Student: Which surface does this nanobody cover? Its target is a LytR/AlgR family response regulator transcription factor from Runella, possibly just one domain.

Target: MKVLPPPAWPLRADPSVPIHKIVYFEGASNYTILRFADGTKTVCSKTLKRFEECLPAEEFVRINKTYLIRRDYIQTHLSKSEILLQNGLRLKVARRRKV

Starting nanobody: QVQLVESGGGLVQAGGSLRLSCVVSGSTLSHYLLGWYRQAPGKQRELVAAINHEDTPTYVDSVKGRFTISKDNAKKTVYLQMNSLKPEDTADYFCNLRDVRKPGSQVWGQGTQVTVSS

Tutor: It covers a strand-rich face running from the target's Gln75 to Arg90, including the Gln86 to Gly88 turn, and reaches toward Ala37 and helical Tyr73. Numbering is sequential along each chain, not an antibody scheme. All structures and binding outcomes here are computer predictions, not measurements. Each mutant is built on the reference, the best design so far, and compared with it.

Student: I can only afford mutants that improve binding. Does Thr58Ser + Arg101Lys qualify?

Tutor: It doesn't; predicted binding is about flat, so the reference stays. In CDR2, Ser58 keeps threonine's contact with the target's Leu78 and hydrogen-bonds to its Arg90, as the binder's Pro57 backbone now does. The binder's Leu33, however, leaves the target's Gln75. In CDR3, Lys101 only grazes the target's Ala37 and Asp38, as arginine does.

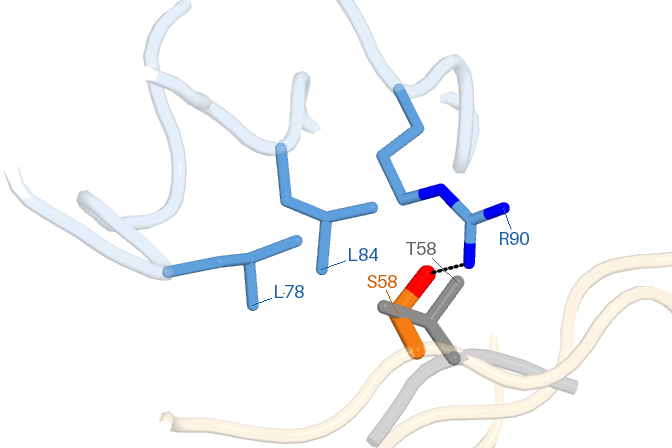
Thr58Ser near Leu78, Leu84 and Arg90, with the old side chain gray, the new one orange and target residues blue. Each close-up shows one of several predicted models, with close polar atoms joined by dashes; a bond that most other predictions lack is treated as absent in the text.

Student: Does Ala50Phe + Pro103Met make a weaker binder?

Tutor: Yes, it is predicted to be weaker and is dropped. Ala50 in CDR2 just brushes the target's Leu84, while Pro103 in CDR3 rests against its Ala37 and Tyr73. The mutant has no reliable placement, so contacts cannot show which substitution is responsible.

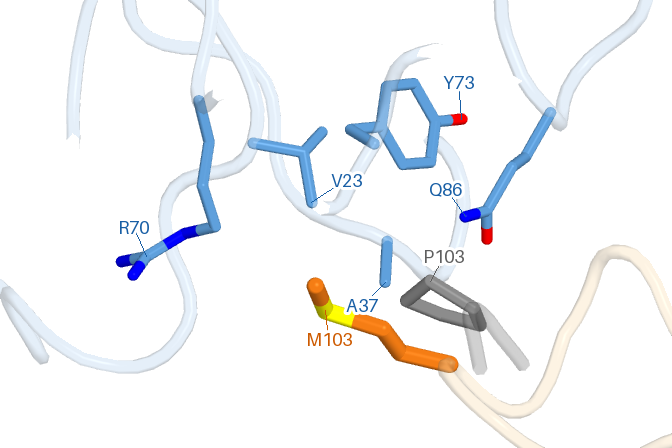
Pro103Met near the target's Ala37, Arg70 and Tyr73.

Student: Is Thr58Ser + Pro103Met favourable?

Tutor: Yes, favourable in the model, and it becomes the reference. Met103 trades the target's Ala37 for Arg70 and Asp72 while keeping Tyr73; a long, flexible chain may follow that surface better than proline's ring. Ser58 still meets the target's Leu78 and Arg90, which gain contacts from the binder's Val60 and Pro57 respectively. Neither substitution is isolated, so credit goes to the pair.

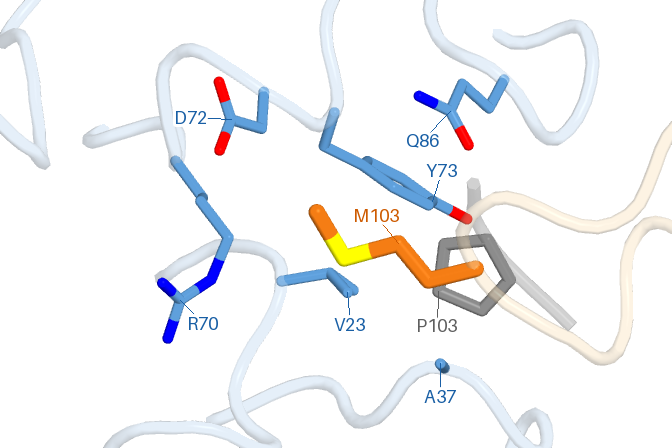
Pro103Met near the target's Arg70, Asp72 and Tyr73.

Student: Say whether Ala50Thr raises binding.

Tutor: It doesn't; predicted binding falls sharply, and the reference stands. Alanine's light touch on the target's Leu84 gives way to an uncertain pose. A branched, polar side chain may sit poorly beside that leucine.

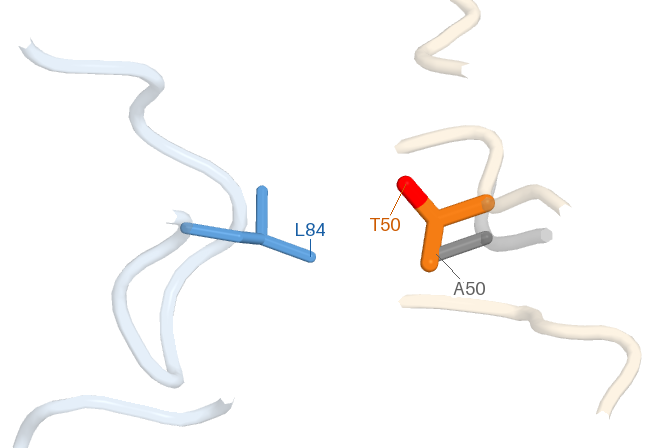
Ala50Thr beside the target's Leu84.

Student: Does Tyr59Phe + Arg101Gln + Gly104Ser qualify as an improvement?

Tutor: No, computed binding goes down, so it is set aside. Phe59 skims the target's Leu78 just as tyrosine does, and Gln101 moves closer to its Asp38. But Gly104 in CDR3 makes a backbone hydrogen bond to the target's Gln86, whereas Ser104 holds no lasting contact. That loss is a plausible cause, though unproven.

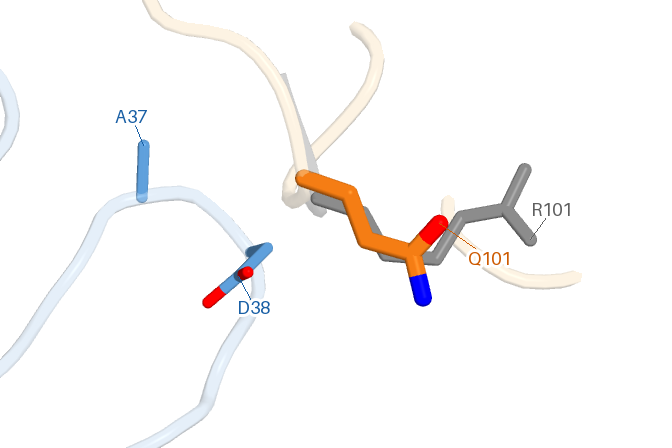
Arg101Gln near the target's Ala37 and Asp38.

Student: Would Ser58Tyr + Arg101His weaken binding?

Tutor: Yes, the prediction is far weaker, with no dependable pose, and we keep the reference. Ser58 lies against the target's Leu78 and Arg90, where a large ring may not fit. Arg101 is only marginally in contact, but histidine's share of the loss is unknown.

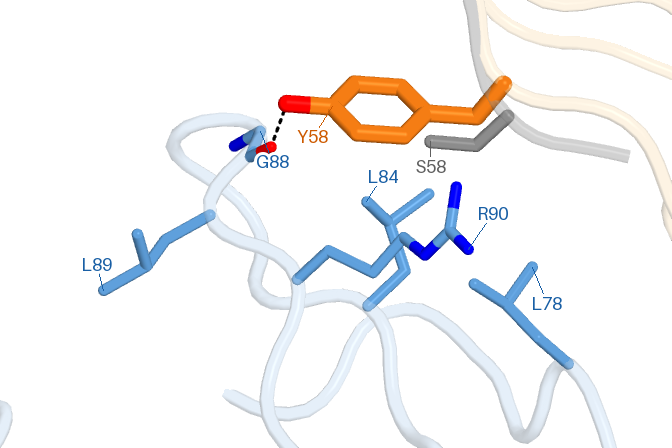
Ser58Tyr among the target's Leu78, Leu84 and Arg90.

Student: Is Gly104Asn a favourable change?

Tutor: Yes, it is predicted to help, and it is carried forward. Asn104 keeps the backbone hydrogen bond to the target's Gln86 and adds one through its side chain. Asparagine, like glycine, tolerates unusual backbone angles, which might explain why it holds on where serine lets go.

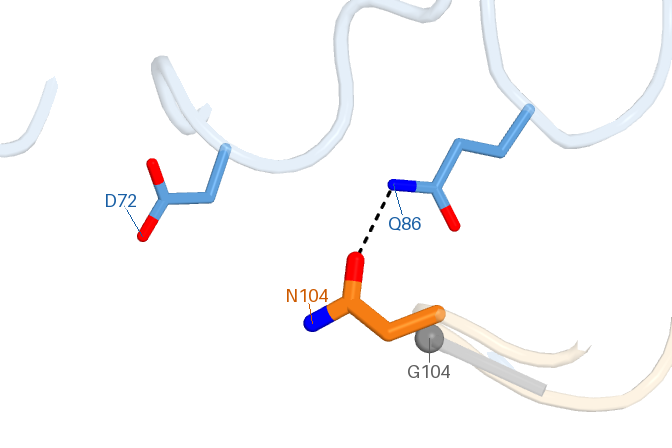
Gly104Asn near the target's Asp72 and Gln86.

Student: Tell me whether Asn52Thr + Arg101Lys raises binding.

Tutor: It does in the model, giving a new reference. Thr52 in CDR2 stays against the target's Gly88 but loses asparagine's hydrogen bond to that backbone. Lys101 sits more loosely against the target's Asp38 than arginine now does. These contacts don't explain the gain.

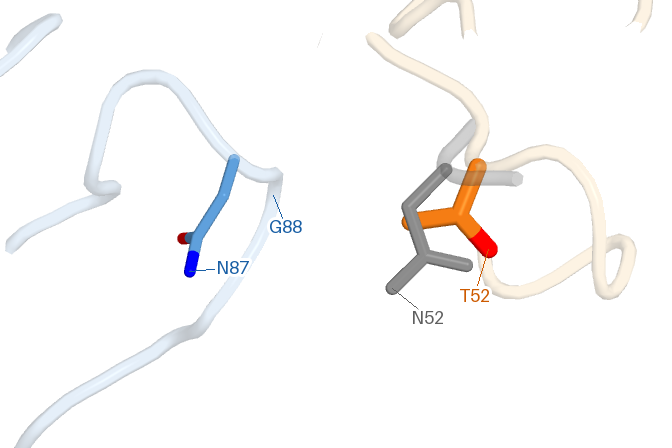
Asn52Thr beside the target's Asn87 and Gly88.

Student: Would Met103Tyr + Asn104Ser earn a place in my budget?

Tutor: No, predicted binding drops steeply, and neither is kept. Tyr103 retains the target's Arg70 and Tyr73, adds its Val23 and Ala37, and hydrogen-bonds to Asp72. Yet Ser104 gives up both bonds to the target's Gln86. Serine again accompanies a loss, suggesting that this anchor outweighs extra contacts next door.

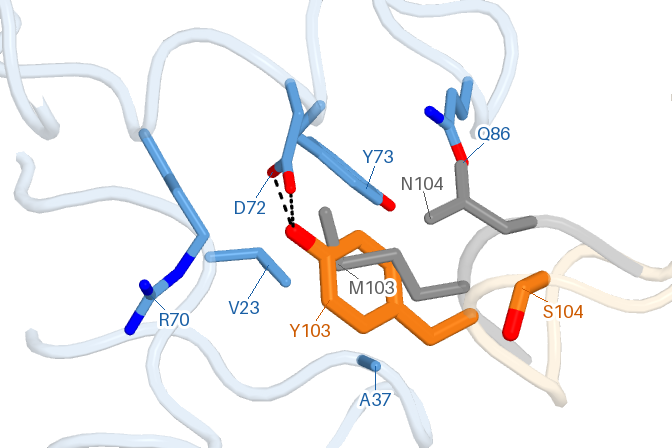
Met103Tyr + Asn104Ser near the target's Arg70, Asp72, Tyr73 and Gln86.

Student: Is Leu33His + Ala50Phe + Val100Ile a weaker binder?

Tutor: Not weaker; it is predicted to be stronger and becomes the reference. In CDR1, His33 meets the target's Asn87, whereas leucine meets Gly88. Phe50 spreads across the target's Gln75, Leu84 and Gly88, far beyond alanine's reach. Ile100 in CDR3 leaves the target's Asn87 and only grazes Ala37. Phe50 also appears in an earlier losing pair, so its value may depend on its neighbours.

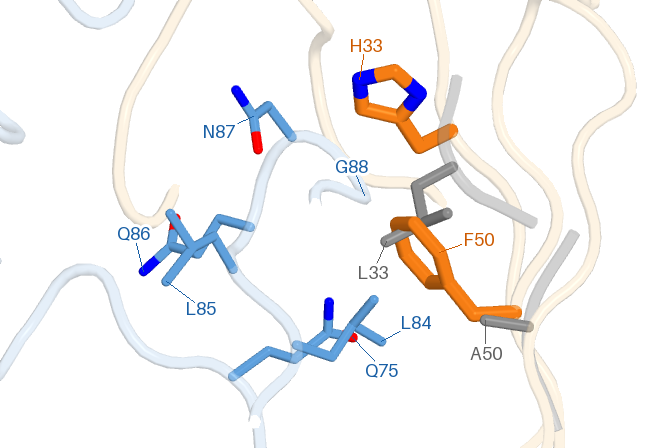
Leu33His + Ala50Phe near the target's Gln75, Leu84, Asn87 and Gly88.

Student: Would you call Thr52Leu favourable?

Tutor: No, it is modelled as strongly unfavourable, so threonine stays. Thr52 lightly touches the target's Asn87 and Gly88; with leucine, the complex cannot be placed with confidence. Since asparagine and threonine both fit, that turn may want a compact, polar neighbour.

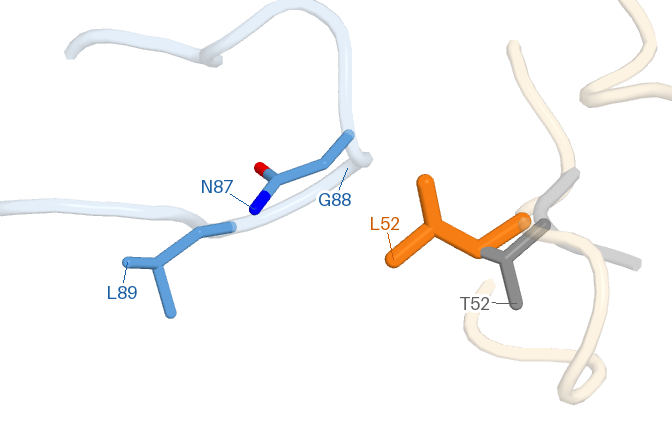
Thr52Leu, laid onto the reference pose, beside the target's Asn87, Gly88 and Leu89.

Student: Does Thr52Gln + Met103Asn raise binding?

Tutor: It doesn't; it greatly lowers predicted binding and is discarded. No trustworthy pose emerges. Glutamine may be too long for the target's turn, and asparagine too short and polar to replace methionine along its Arg70, Asp72 and Tyr73.

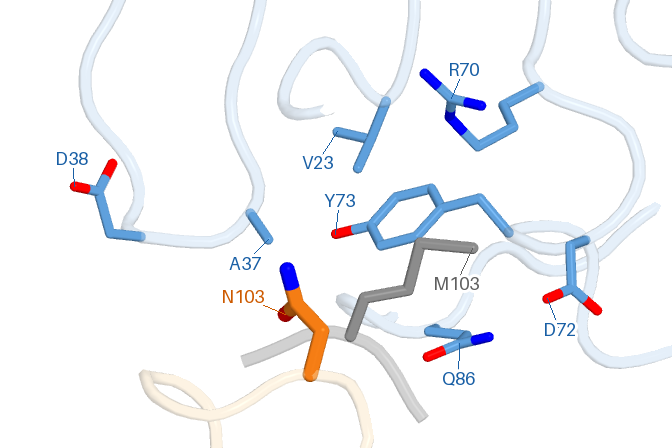
Met103Asn, laid onto the reference pose, near the target's Arg70, Asp72 and Tyr73.

Student: Does Thr52Arg + Arg98Gln + Lys102Met make the cut?

Tutor: No, computed binding falls a long way, the pose is unresolved, and the reference holds. Arg98 in CDR3 lies against and hydrogen-bonds to the target's Gln75 and Gln86, a span glutamine may not manage. Arg52 also puts a long chain beside the target's turn, while Lys102 has little contact to lose. The blame cannot be divided.

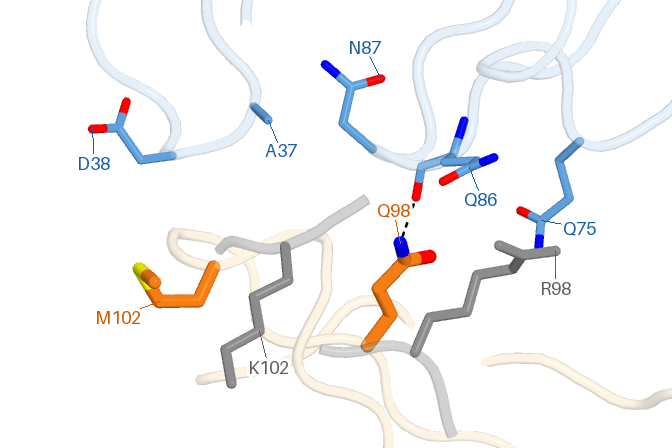
Arg98Gln + Lys102Met near the target's Ala37, Gln75 and Gln86.

Student: Does Phe50Ile + Ser58Glu + Lys101Met weaken it?

Tutor: Yes, it is expected to bind far more weakly and is not kept. With no credible pose, I can only cite what is replaced: Phe50's broad ring contact, Ser58's hydrogen bond to the target's Arg90, and Lys101's charge beside its Asp38. Glutamate could in principle pair with Arg90, but that doesn't rescue this combination.

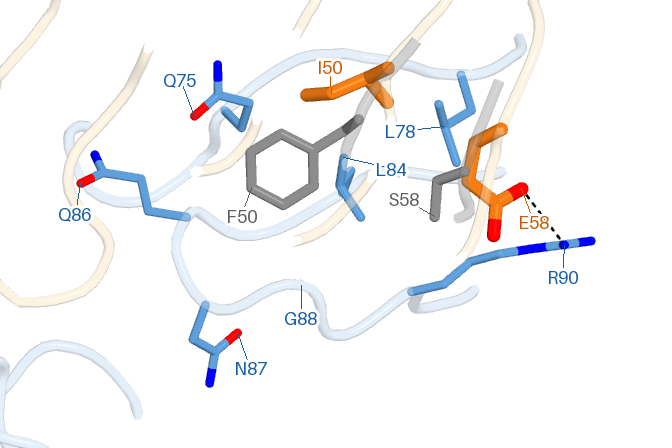
Phe50Ile + Ser58Glu near the target's Gln75, Leu78, Leu84 and Arg90.

Student: Is Ser58Pro + Met103Gly favourable for binding?

Tutor: No, the prediction is very unfavourable, so the reference remains. Proline lacks the hydroxyl that bonds to the target's Arg90, and glycine has no side chain to lay along its Arg70, Asp72 and Tyr73. Either might explain why the model finds no settled pose.

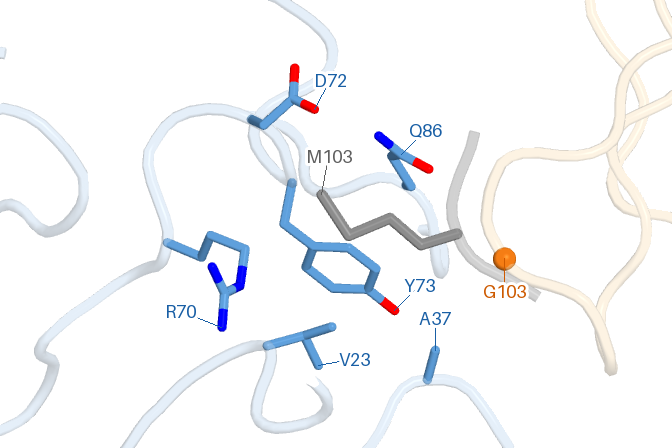
Met103Gly, laid onto the reference pose, near the target's Arg70, Asp72 and Tyr73.

Student: Say whether Pro57Arg raises binding.

Tutor: It doesn't; predicted binding is about flat, and proline stays. Both residues at this CDR2 position hydrogen-bond to the target's Arg90 through their backbone, which probably makes the side chain matter little.

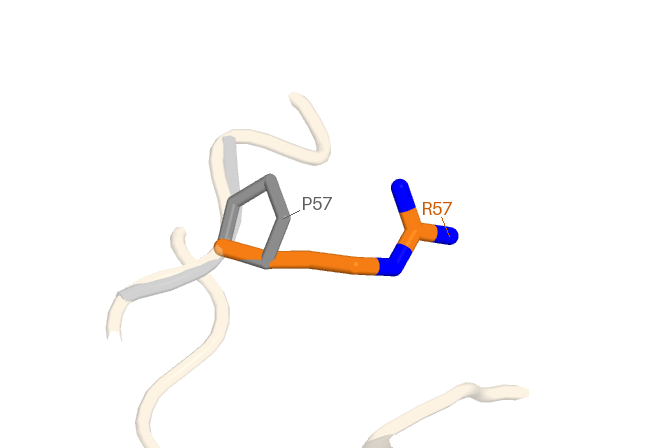
Pro57Arg, with no target residue close enough to be drawn.

Student: Does His33Leu qualify as an improvement?

Tutor: It doesn't; predicted binding falls heavily, so histidine stays. Leucine touches the target's Gly88 instead of Asn87, and the pose shifts. The binder's Phe50 slides from the target's Gln75 and Gly88 toward Arg90, and Pro57 loses its hydrogen bond. This isolates His33 as important here, perhaps because it lets Phe50 seat properly.

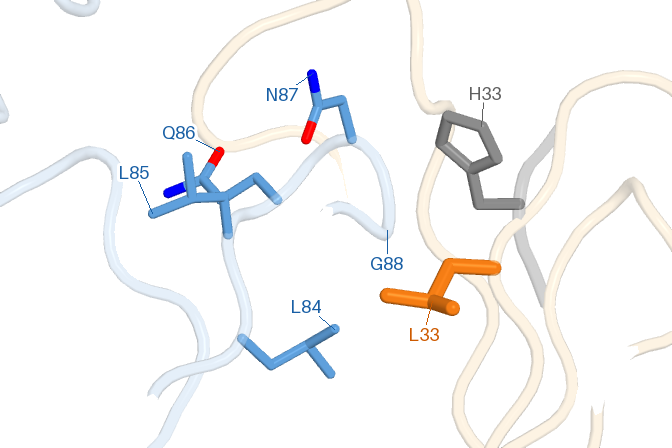
His33Leu beside the target's Gln86, Asn87 and Gly88.

Student: Which design is best overall?

Tutor: The one carrying Leu33His + Ala50Phe + Asn52Thr + Thr58Ser + Val100Ile + Arg101Lys + Pro103Met + Gly104Asn. It is predicted to bind far better than the start, with a confidently modelled interface.

Its sequence: QVQLVESGGGLVQAGGSLRLSCVVSGSTLSHYHLGWYRQAPGKQRELVAFITHEDTPSYVDSVKGRFTISKDNAKKTVYLQMNSLKPEDTADYFCNLRDIKKMNSQVWGQGTQVTVSS

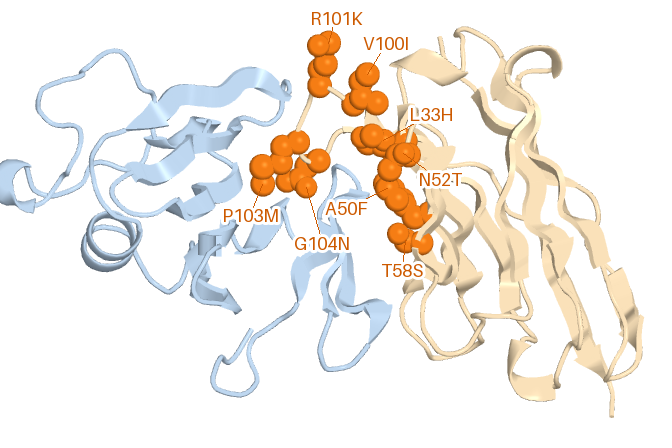
The final complex, with the target pale blue, the binder pale orange and side chains that differ from the start as orange spheres.

Student: So what does this target want from a binder?

Tutor: The predictions favour hydrogen bonds to its Gln75 and Gln86, supplied by the binder's Tyr37, Arg98 and Asn104. They favour an aromatic Phe50 over the target's Leu84 and Gly88, provided His33 sits beside Asn87, and a flexible Met103 along the target's Arg70, Asp72 and Tyr73. Binder positions 52 and 58 do best small and polar, with Ser58 and the backbone of 57 holding the target's Arg90. The framework's Leu47, Val60 and Asp61 cover the target's Thr76, Leu78 and Ser79.

They disfavour threonine at binder position 50, leucine at 52, and leucine at 33 alongside Phe50. On evidence from combined substitutions only, they also argue against serine at 104, long or bulky residues at 52 and 58, glycine or asparagine at 103, and giving up Arg98.